# Fitting a minibinder to a Gordonia DUF4258 protein

This site on a DUF4258 domain-containing protein from Gordonia poses a problem of mixed chemistry. A tryptophan, a valine and a proline offer nonpolar surface, but they lie among glutamates, arginines and exposed backbone groups, which are costly to bury without polar partners. A 75-residue minibinder has to accommodate both.

Target sequence: MATRGFWIGEIRASDGVARKLRTKHNLSVEEVRAACVPNQYDRAGWEVDEVHGERLLVETHDAVGWIRVILQPIDVEDGIWQLRTAWRRM

Starting binder: MRVRVHAQKVGNELIFHFKFDDEILKLEKPIPVSEIKNRKSWDAAAERVKAEVRKMVGDVDVNVKLSEDLQPLVQ

The predicted pose of the binder on its target:
Amino acid sequence: MATRGFWIGEIRASDGVARKLRTKHNLSVEEVRAACVPNQYDRAGWEVDEVHGERLLVETHDAVGWIRVILQPIDVEDGIWQLRTAWRRM
Amino acid sequence: MRVRVHAQKVGNELIFHFKFDDEILKLEKPIPVSEIKNRKSWDAAAERVKAEVRKMVGDVDVNVKLSEDLQPLVQ
């Protein structure tokens, strides 16, 4: 896992990603944002992908259950991220 | 020192959080989304948020950021 510090302040999402989450994962971007409010997520860590570069894997939950989120950095110091995908985990 | 505060919409409320001394802090009182009707009402809310942040962490330079998905509230 990467050792660089991070925090999640803002999650941006394209219309395409929002549609994918709704249709394939039954999950709204609003639900993802609410689950990633600081101090609510259970763990997060950097993952390095030779094709996609550095990405943040977030494991969190809401009242329904567990959620995994993949974020790509836009501005790590200011806590700004691009949502790549998210799904509910059993 | 400068502190950047993010506004995030959760339901019908705006919650505010920021990073200070490697900790993530959240303002205790949210602001109703309905309170924000234009740039002027946003600026007034942001000033209240700055005051609350300074109560929590002291006299710092505070910048309150309106996230991209919330920009329509002030246009």
């Amino acid at each position: 896992m990467a050792t660089r510090g991070f925090w999640i302040g803002e999650i941006r999402a394209s219309d395409g990603v929002a549609r994918k989450l709704r249709t394939k994962h039954n999950l709204s971007v609003e639900e993802v944002r609410a689950a990633c409010v600081p101090n609510q997520y259970d763990r997060a860590g950097w993952e390095v992908d030779e094709v996609h570069g550095e990405r943040l894997l977030v494991e969190t939950h809401d009242a329904v259950g567990w959620i995994r989120v993949i974020l790509q950095p836009i501005d790590v110091e200011d806590g700004i991220w691009q949502l790549r995908t998210a799904w509910r985990r059993m | 020192m400068r502190v950047r505060v993010h506004a995030q919409k959760v339901g019908n409320e705006l919650i505010f959080h920021f990073k200070f001394d490697d900790e993530i802090l959240k303002l205790e009182k949210p602001i109703p989304v309905s309170e924000i009707k234009n740039r002027k009402s946003w600026d007034a809310a942001a000033e209240r948020v700055k005051a609350e942040v300074r109560k929590m962490v002291g006299d710092v330079d505070v910048n309150v950021k309106l996230s991209e998905d919330l920009q329509p509230l002030v246009q």

All structures and effects described here come from computation, not experiment. Each mutant is built on and compared with the working design, the best one so far. Target residues are identified as such, and all others belong to the binder.

## The first strand and the loop before the second helix

Against the target, arginine in place of Lys65 makes for a binder of unchanged predicted strength. Either cation forms a salt bridge with target Glu10 while lying near the like charge of target Arg12. Lysine stays.

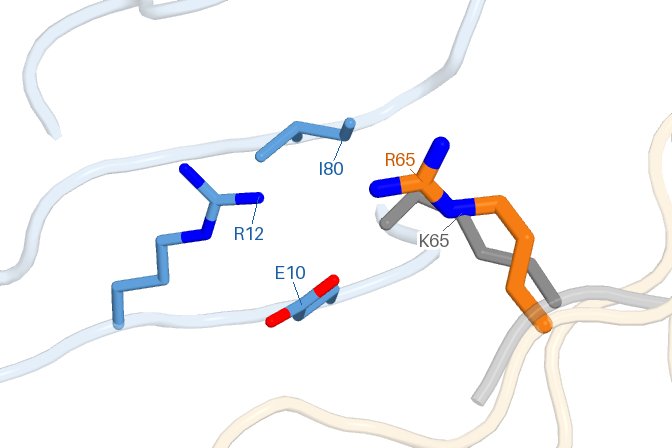
Arginine in place of Lys65 near target Glu10, Arg12 and Ile80, with the old side chain gray, the new one orange and target residues blue. Only one of the repeated predictions is pictured each time, with dashes for its possible hydrogen bonds; the text follows the consensus of the predictions, so the two can differ.

Predicted binding with isoleucine in place of Val10 is stronger. On the first strand, valine only grazes target Ala34 and Val37, and isoleucine makes no steady contact, so direct packing does not explain the gain. The effect may be indirect, since His6 now also meets target Glu10 and Ile80. This becomes the working design.

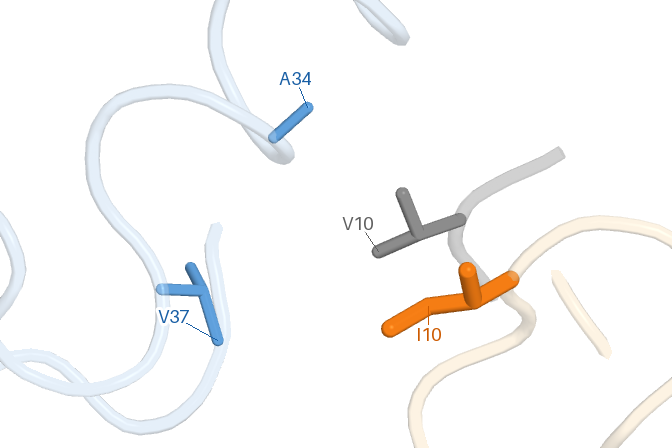
Isoleucine in place of Val10, with target Ala34 and Val37.

Modeling suggests that, with alanine in place of His6 and proline in place of Ser67, the binder gains much affinity. Alanine keeps the packing on target Trp7 and Gly9 but gives up histidine's hydrogen bonds, while proline mostly loses serine's contact with target Glu10. The pose shifts, and Gln8 now hydrogen-bonds to the backbone of target Ile11. A smaller side chain and a stiffer loop may allow better seating, though their contributions cannot be separated. Both are carried forward.

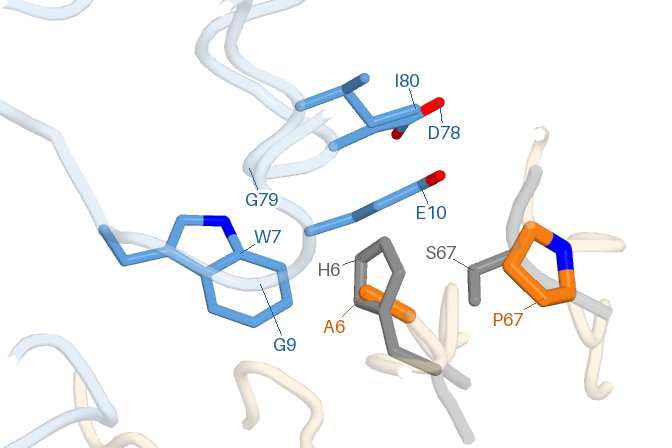
Alanine in place of His6 and proline in place of Ser67, with target Trp7, Gly9, Glu10 and Asp78.

Arginine in place of Ala7, valine in place of Ile10 and alanine in place of Lys19 make for a far worse predicted binder. In the working design, Ala7 skims target Gly9 and Glu10, Ile10 now rests on target Glu30, Arg33 and Ala34, and Lys19 lies against target Trp7. The mutant yields no reliable pose, so the cause remains uncertain.

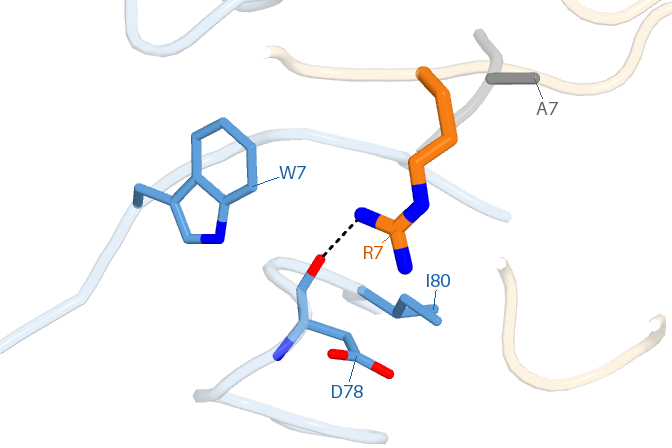
Arginine in place of Ala7, with target Trp7, Asp78 and Ile80.

## Facing the target's helix

Computed binding with isoleucine in place of Lys9 and valine in place of Ile10 is much weaker. The backbone hydrogen bond from position 9 to target Arg33 disappears, and valine keeps target Arg33 and Ala34 but misses Glu30. The strand probably sits less snugly against the helix.

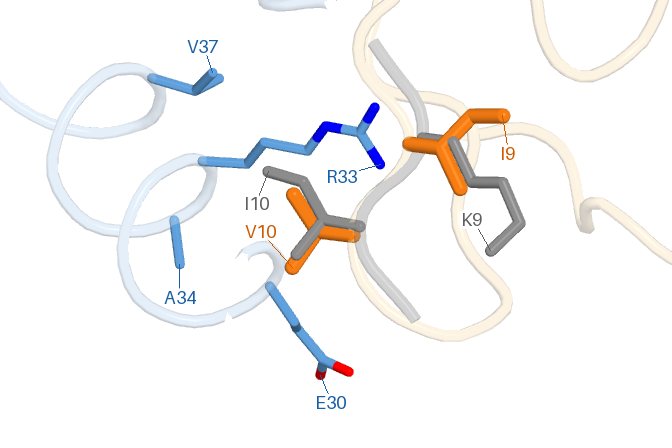
Isoleucine in place of Lys9 and valine in place of Ile10, with target Glu30, Arg33 and Ala34.

With leucine in place of Ile10 and phenylalanine in place of His17, the binder is expected to retain its affinity. Leucine covers the same three helix residues as its isomer. On the second strand, phenylalanine adds target Val37 to histidine's contact with target Pro38, but a few contacts elsewhere lapse. Neither replacement is kept.

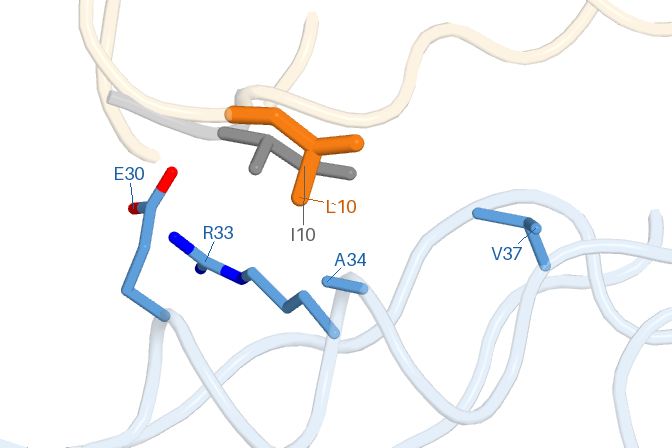
Leucine in place of Ile10, with target Glu30, Arg33, Ala34 and Val37.

Tyrosine in place of Ile10 and tryptophan in place of Lys19 make for a much poorer binder in the model. Tyrosine trades target Glu30 for Val37, and tryptophan meets target Trp7 as lysine did. Gln8 loses its hydrogen bond to target Arg33, suggesting that the added bulk disturbs nearby contacts.

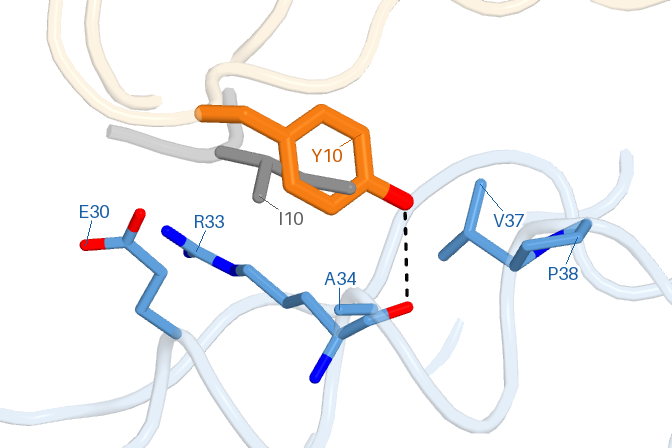
Tyrosine in place of Ile10, with target Glu30, Arg33, Ala34 and Val37.

Predicted binding with glycine in place of Asp69 is weaker. This residue in the second helix forms a salt bridge with target Arg33, whereas glycine makes no lasting contact. The missing charge pair is the likely cause, although glycine may also loosen the helix.

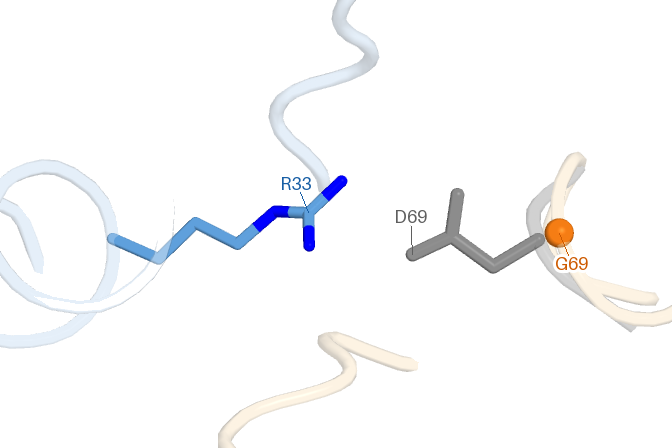
Glycine in place of Asp69, with target Arg33.

## The sheet and the target's loops

Modeling suggests that, with alanine in place of His17, valine in place of Ile24 and glutamate in place of Gln71, the binder gains affinity. Alanine still touches target Pro38. On the third strand, valine keeps target Trp7 and exchanges Pro38 for Asn39, while position 71 stays off the interface. Lys26 now reaches target Pro38 and Gln8 reaches target Val37, so smaller side chains may let the sheet settle closer. All three enter the working design, with none individually credited.

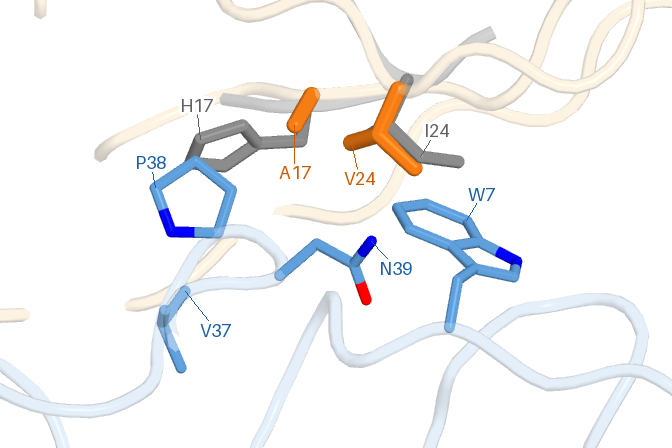
Alanine in place of His17 and valine in place of Ile24, with target Trp7, Val37, Pro38 and Asn39.

Arginine in place of Ala6 and histidine in place of Pro67 make for a far weaker predicted binder. Arginine gains a salt bridge with target Asp78 but leaves target Gly9, and histidine packs against target Glu10. Gly11 loses its backbone hydrogen bond to target Glu30. These larger residues may undo the seating that alanine and proline allow.

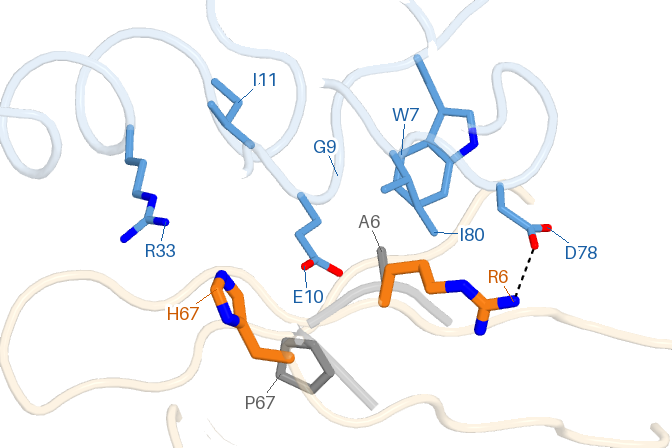
Arginine in place of Ala6 and histidine in place of Pro67, with target Trp7, Gly9, Glu10 and Asp78.

## Around the target's strands

Computed binding with serine in place of Glu68 is about the same. Serine preserves both the backbone hydrogen bond to target Glu10 and the packing on target Arg12, and adds another hydrogen bond to that glutamate. A negative charge appears dispensable here, but Glu68 stays.

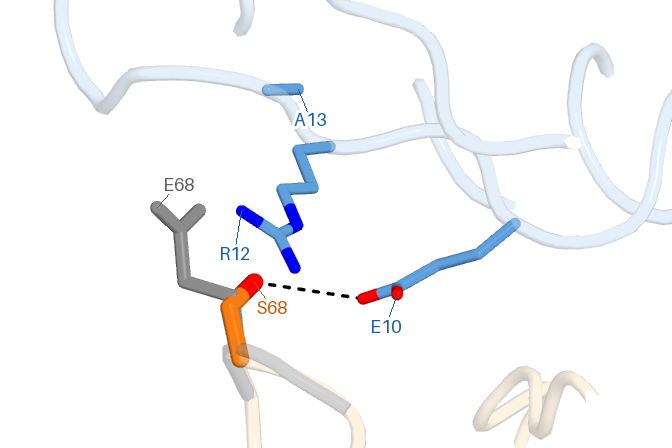
Serine in place of Glu68, with target Glu10, Arg12 and Ala13.

With tryptophan in place of Pro67 and glutamine in place of Glu68, the binder is predicted to lose affinity. Neither new residue holds a steady contact, so the links from position 68 to target Glu10 and Arg12 vanish, as does the Asp69 salt bridge. Since serine is tolerated at 68, a displaced loop is a likelier explanation than lost charge.

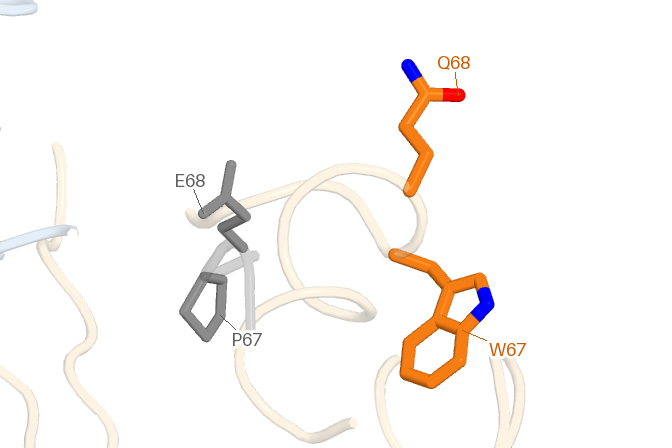
Tryptophan in place of Pro67 and glutamine in place of Glu68, with the old binder laid onto the new pose and no target residue close enough to draw.

Threonine in place of Ala6 and glutamine in place of Lys65 make for an essentially unchanged binder in the model. Threonine keeps target Trp7 and Gly9 and hydrogen-bonds to the backbone of target Asp78. Glutamine exchanges packing on target Ile80 for a hydrogen bond to the same aspartate. The new bonds may merely repay the cost of shedding water, and neither replacement is kept.

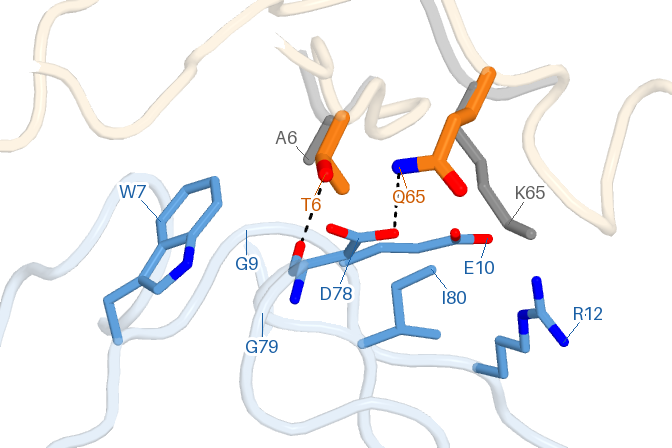
Threonine in place of Ala6 and glutamine in place of Lys65, with target Trp7, Gly9, Asp78 and Ile80.

## Across the sheet face

Predicted binding with glycine in place of Ala6, valine in place of Ile10 and tyrosine in place of Lys26 is far weaker. Tyrosine adds hydrogen bonds along target Val37, Pro38 and Asn39, and valine still meets the target's helix, but glycine nearly loses target Trp7 and Gly9. Glycine also suits strands poorly, though valine may share the blame, as every return to it accompanies a large loss.

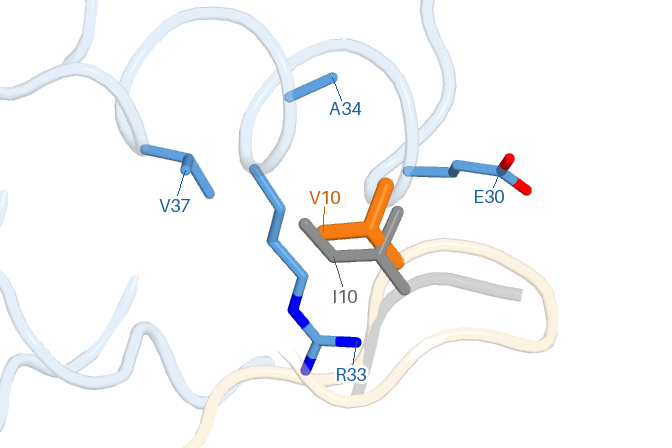
Valine in place of Ile10, with target Glu30, Arg33, Ala34 and Val37.

Modeling suggests that, with isoleucine in place of Lys26, phenylalanine in place of Leu66 and asparagine in place of Asp69, the binder loses much affinity. Isoleucine packs on target Pro38 as lysine did, and phenylalanine loses leucine's faint contact with target Arg12. Neutral asparagine cannot keep the salt bridge to target Arg33, echoing the result with glycine at 69.

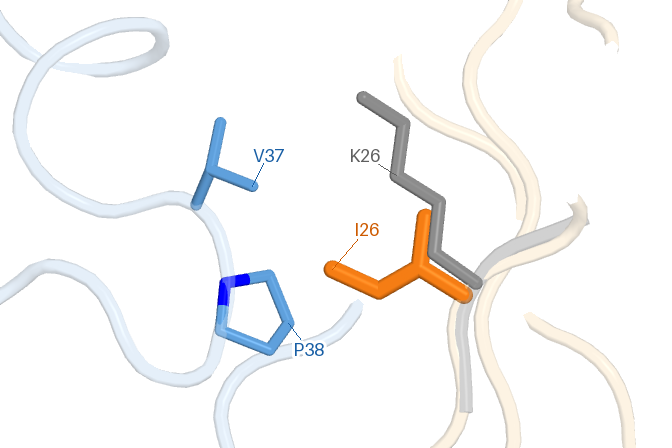
Isoleucine in place of Lys26, with target Val37 and Pro38.

Valine in place of Ala6 and aspartate in place of Ala7 make for a much worse predicted binder. Valine keeps target Trp7 and Gly9 and adds Asp78, while aspartate, like alanine, only brushes target Gly9 and Glu10. Glu68 gains a salt bridge with target Arg12 but loses its backbone hydrogen bond to target Glu10. With similarly shaped threonine tolerated at 6, suspicion falls on aspartate, a poor strand former near an acidic residue.

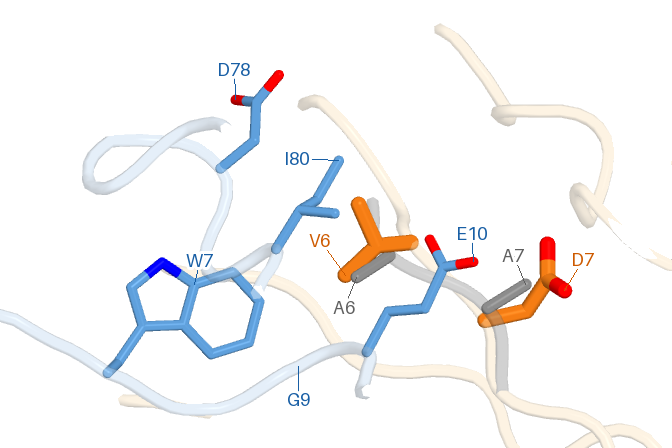
Valine in place of Ala6 and aspartate in place of Ala7, with target Trp7, Gly9, Glu10 and Asp78.

Computed binding with tyrosine in place of both Ala7 and Lys9 and glutamate in place of Pro67 is much weaker. The tyrosines make only the glancing contacts of their predecessors. Glutamate pairs with target Arg12 but also approaches the like charge of target Glu10. Glu68 and Asp69 both lose their hold, which plausibly outweighs the new salt bridge.

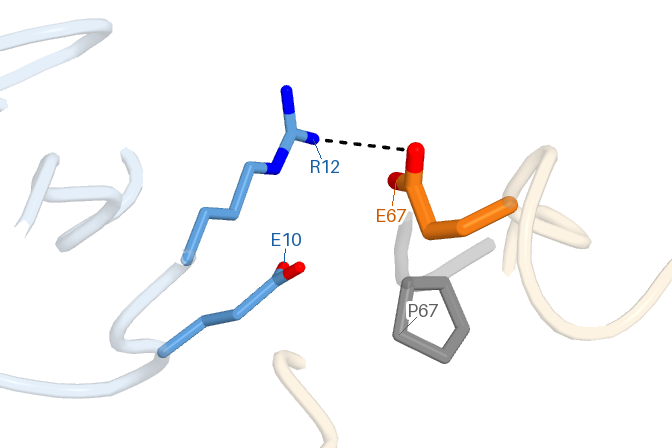
Glutamate in place of Pro67, with target Glu10 and Arg12.

With tyrosine in place of Gln8, the binder is predicted to lose much of its affinity. Glutamine packs on target Glu10, Arg33 and Val37 and hydrogen-bonds to the backbone of target Ile11. Tyrosine instead bonds to the backbone of target Ile8 and Gly9 and leans toward target Pro38, while Ile10, Gly11 and Ala17 each lose a contact. The rigid ring seems to fit poorly where a slender amide links the target's strand and helix.

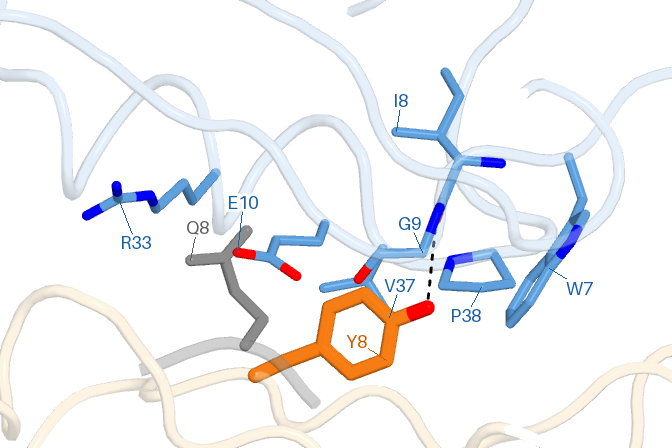
Tyrosine in place of Gln8, with target Ile8, Gly9, Glu10, Arg33, Val37 and Pro38.

## What the target asks of a binder

The best design carries Ala6, Ile10, Ala17, Val24, Pro67 and Glu71. Its interface is modeled with confidence, and it is predicted to bind far better than the starting binder.

Final binder: MRVRVAAQKIGNELIFAFKFDDEVLKLEKPIPVSEIKNRKSWDAAAERVKAEVRKMVGDVDVNVKLPEDLEPLVQ

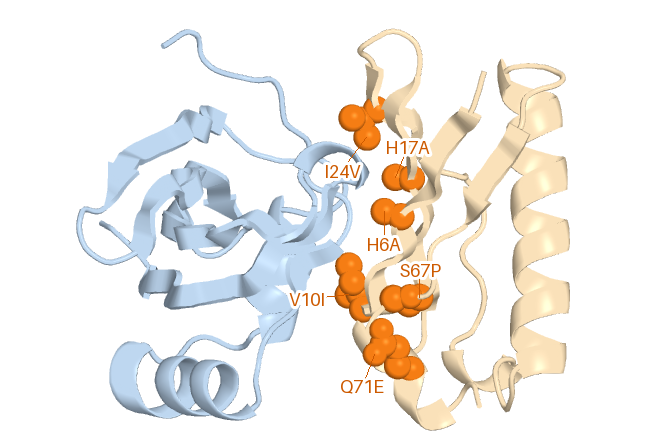
The whole final complex, with the target pale blue, the binder pale orange and side chains that differ from the start as orange spheres.

The predictions favor a compact sheet face. Position 6 suits alanine or threonine against target Trp7 and Gly9, position 8 glutamine, and position 10 isoleucine or perhaps leucine against the target's helix. Ala17 and Val24, with Ile15, Lys19 and Lys26, cover target Trp7, Pro38 and Asn39.

Among the polar contacts, the models favor Asp69 opposite target Arg33 and the backbone hydrogen bond from position 68 to target Glu10, with proline at 67. Arg4, never varied, pairs with target Glu77 and Asp78. Positions 65 and 68 accept some other polar side chains.

The predictions argue against tyrosine at 8, valine at 10 and a neutral residue at 69. On evidence from combined replacements only, they also disfavor glycine or arginine at 6, bulk or charge at 7, tyrosine at 10 and loss of Pro67. An added salt bridge or hydrogen bond is not expected to help if it unseats the contacts already there.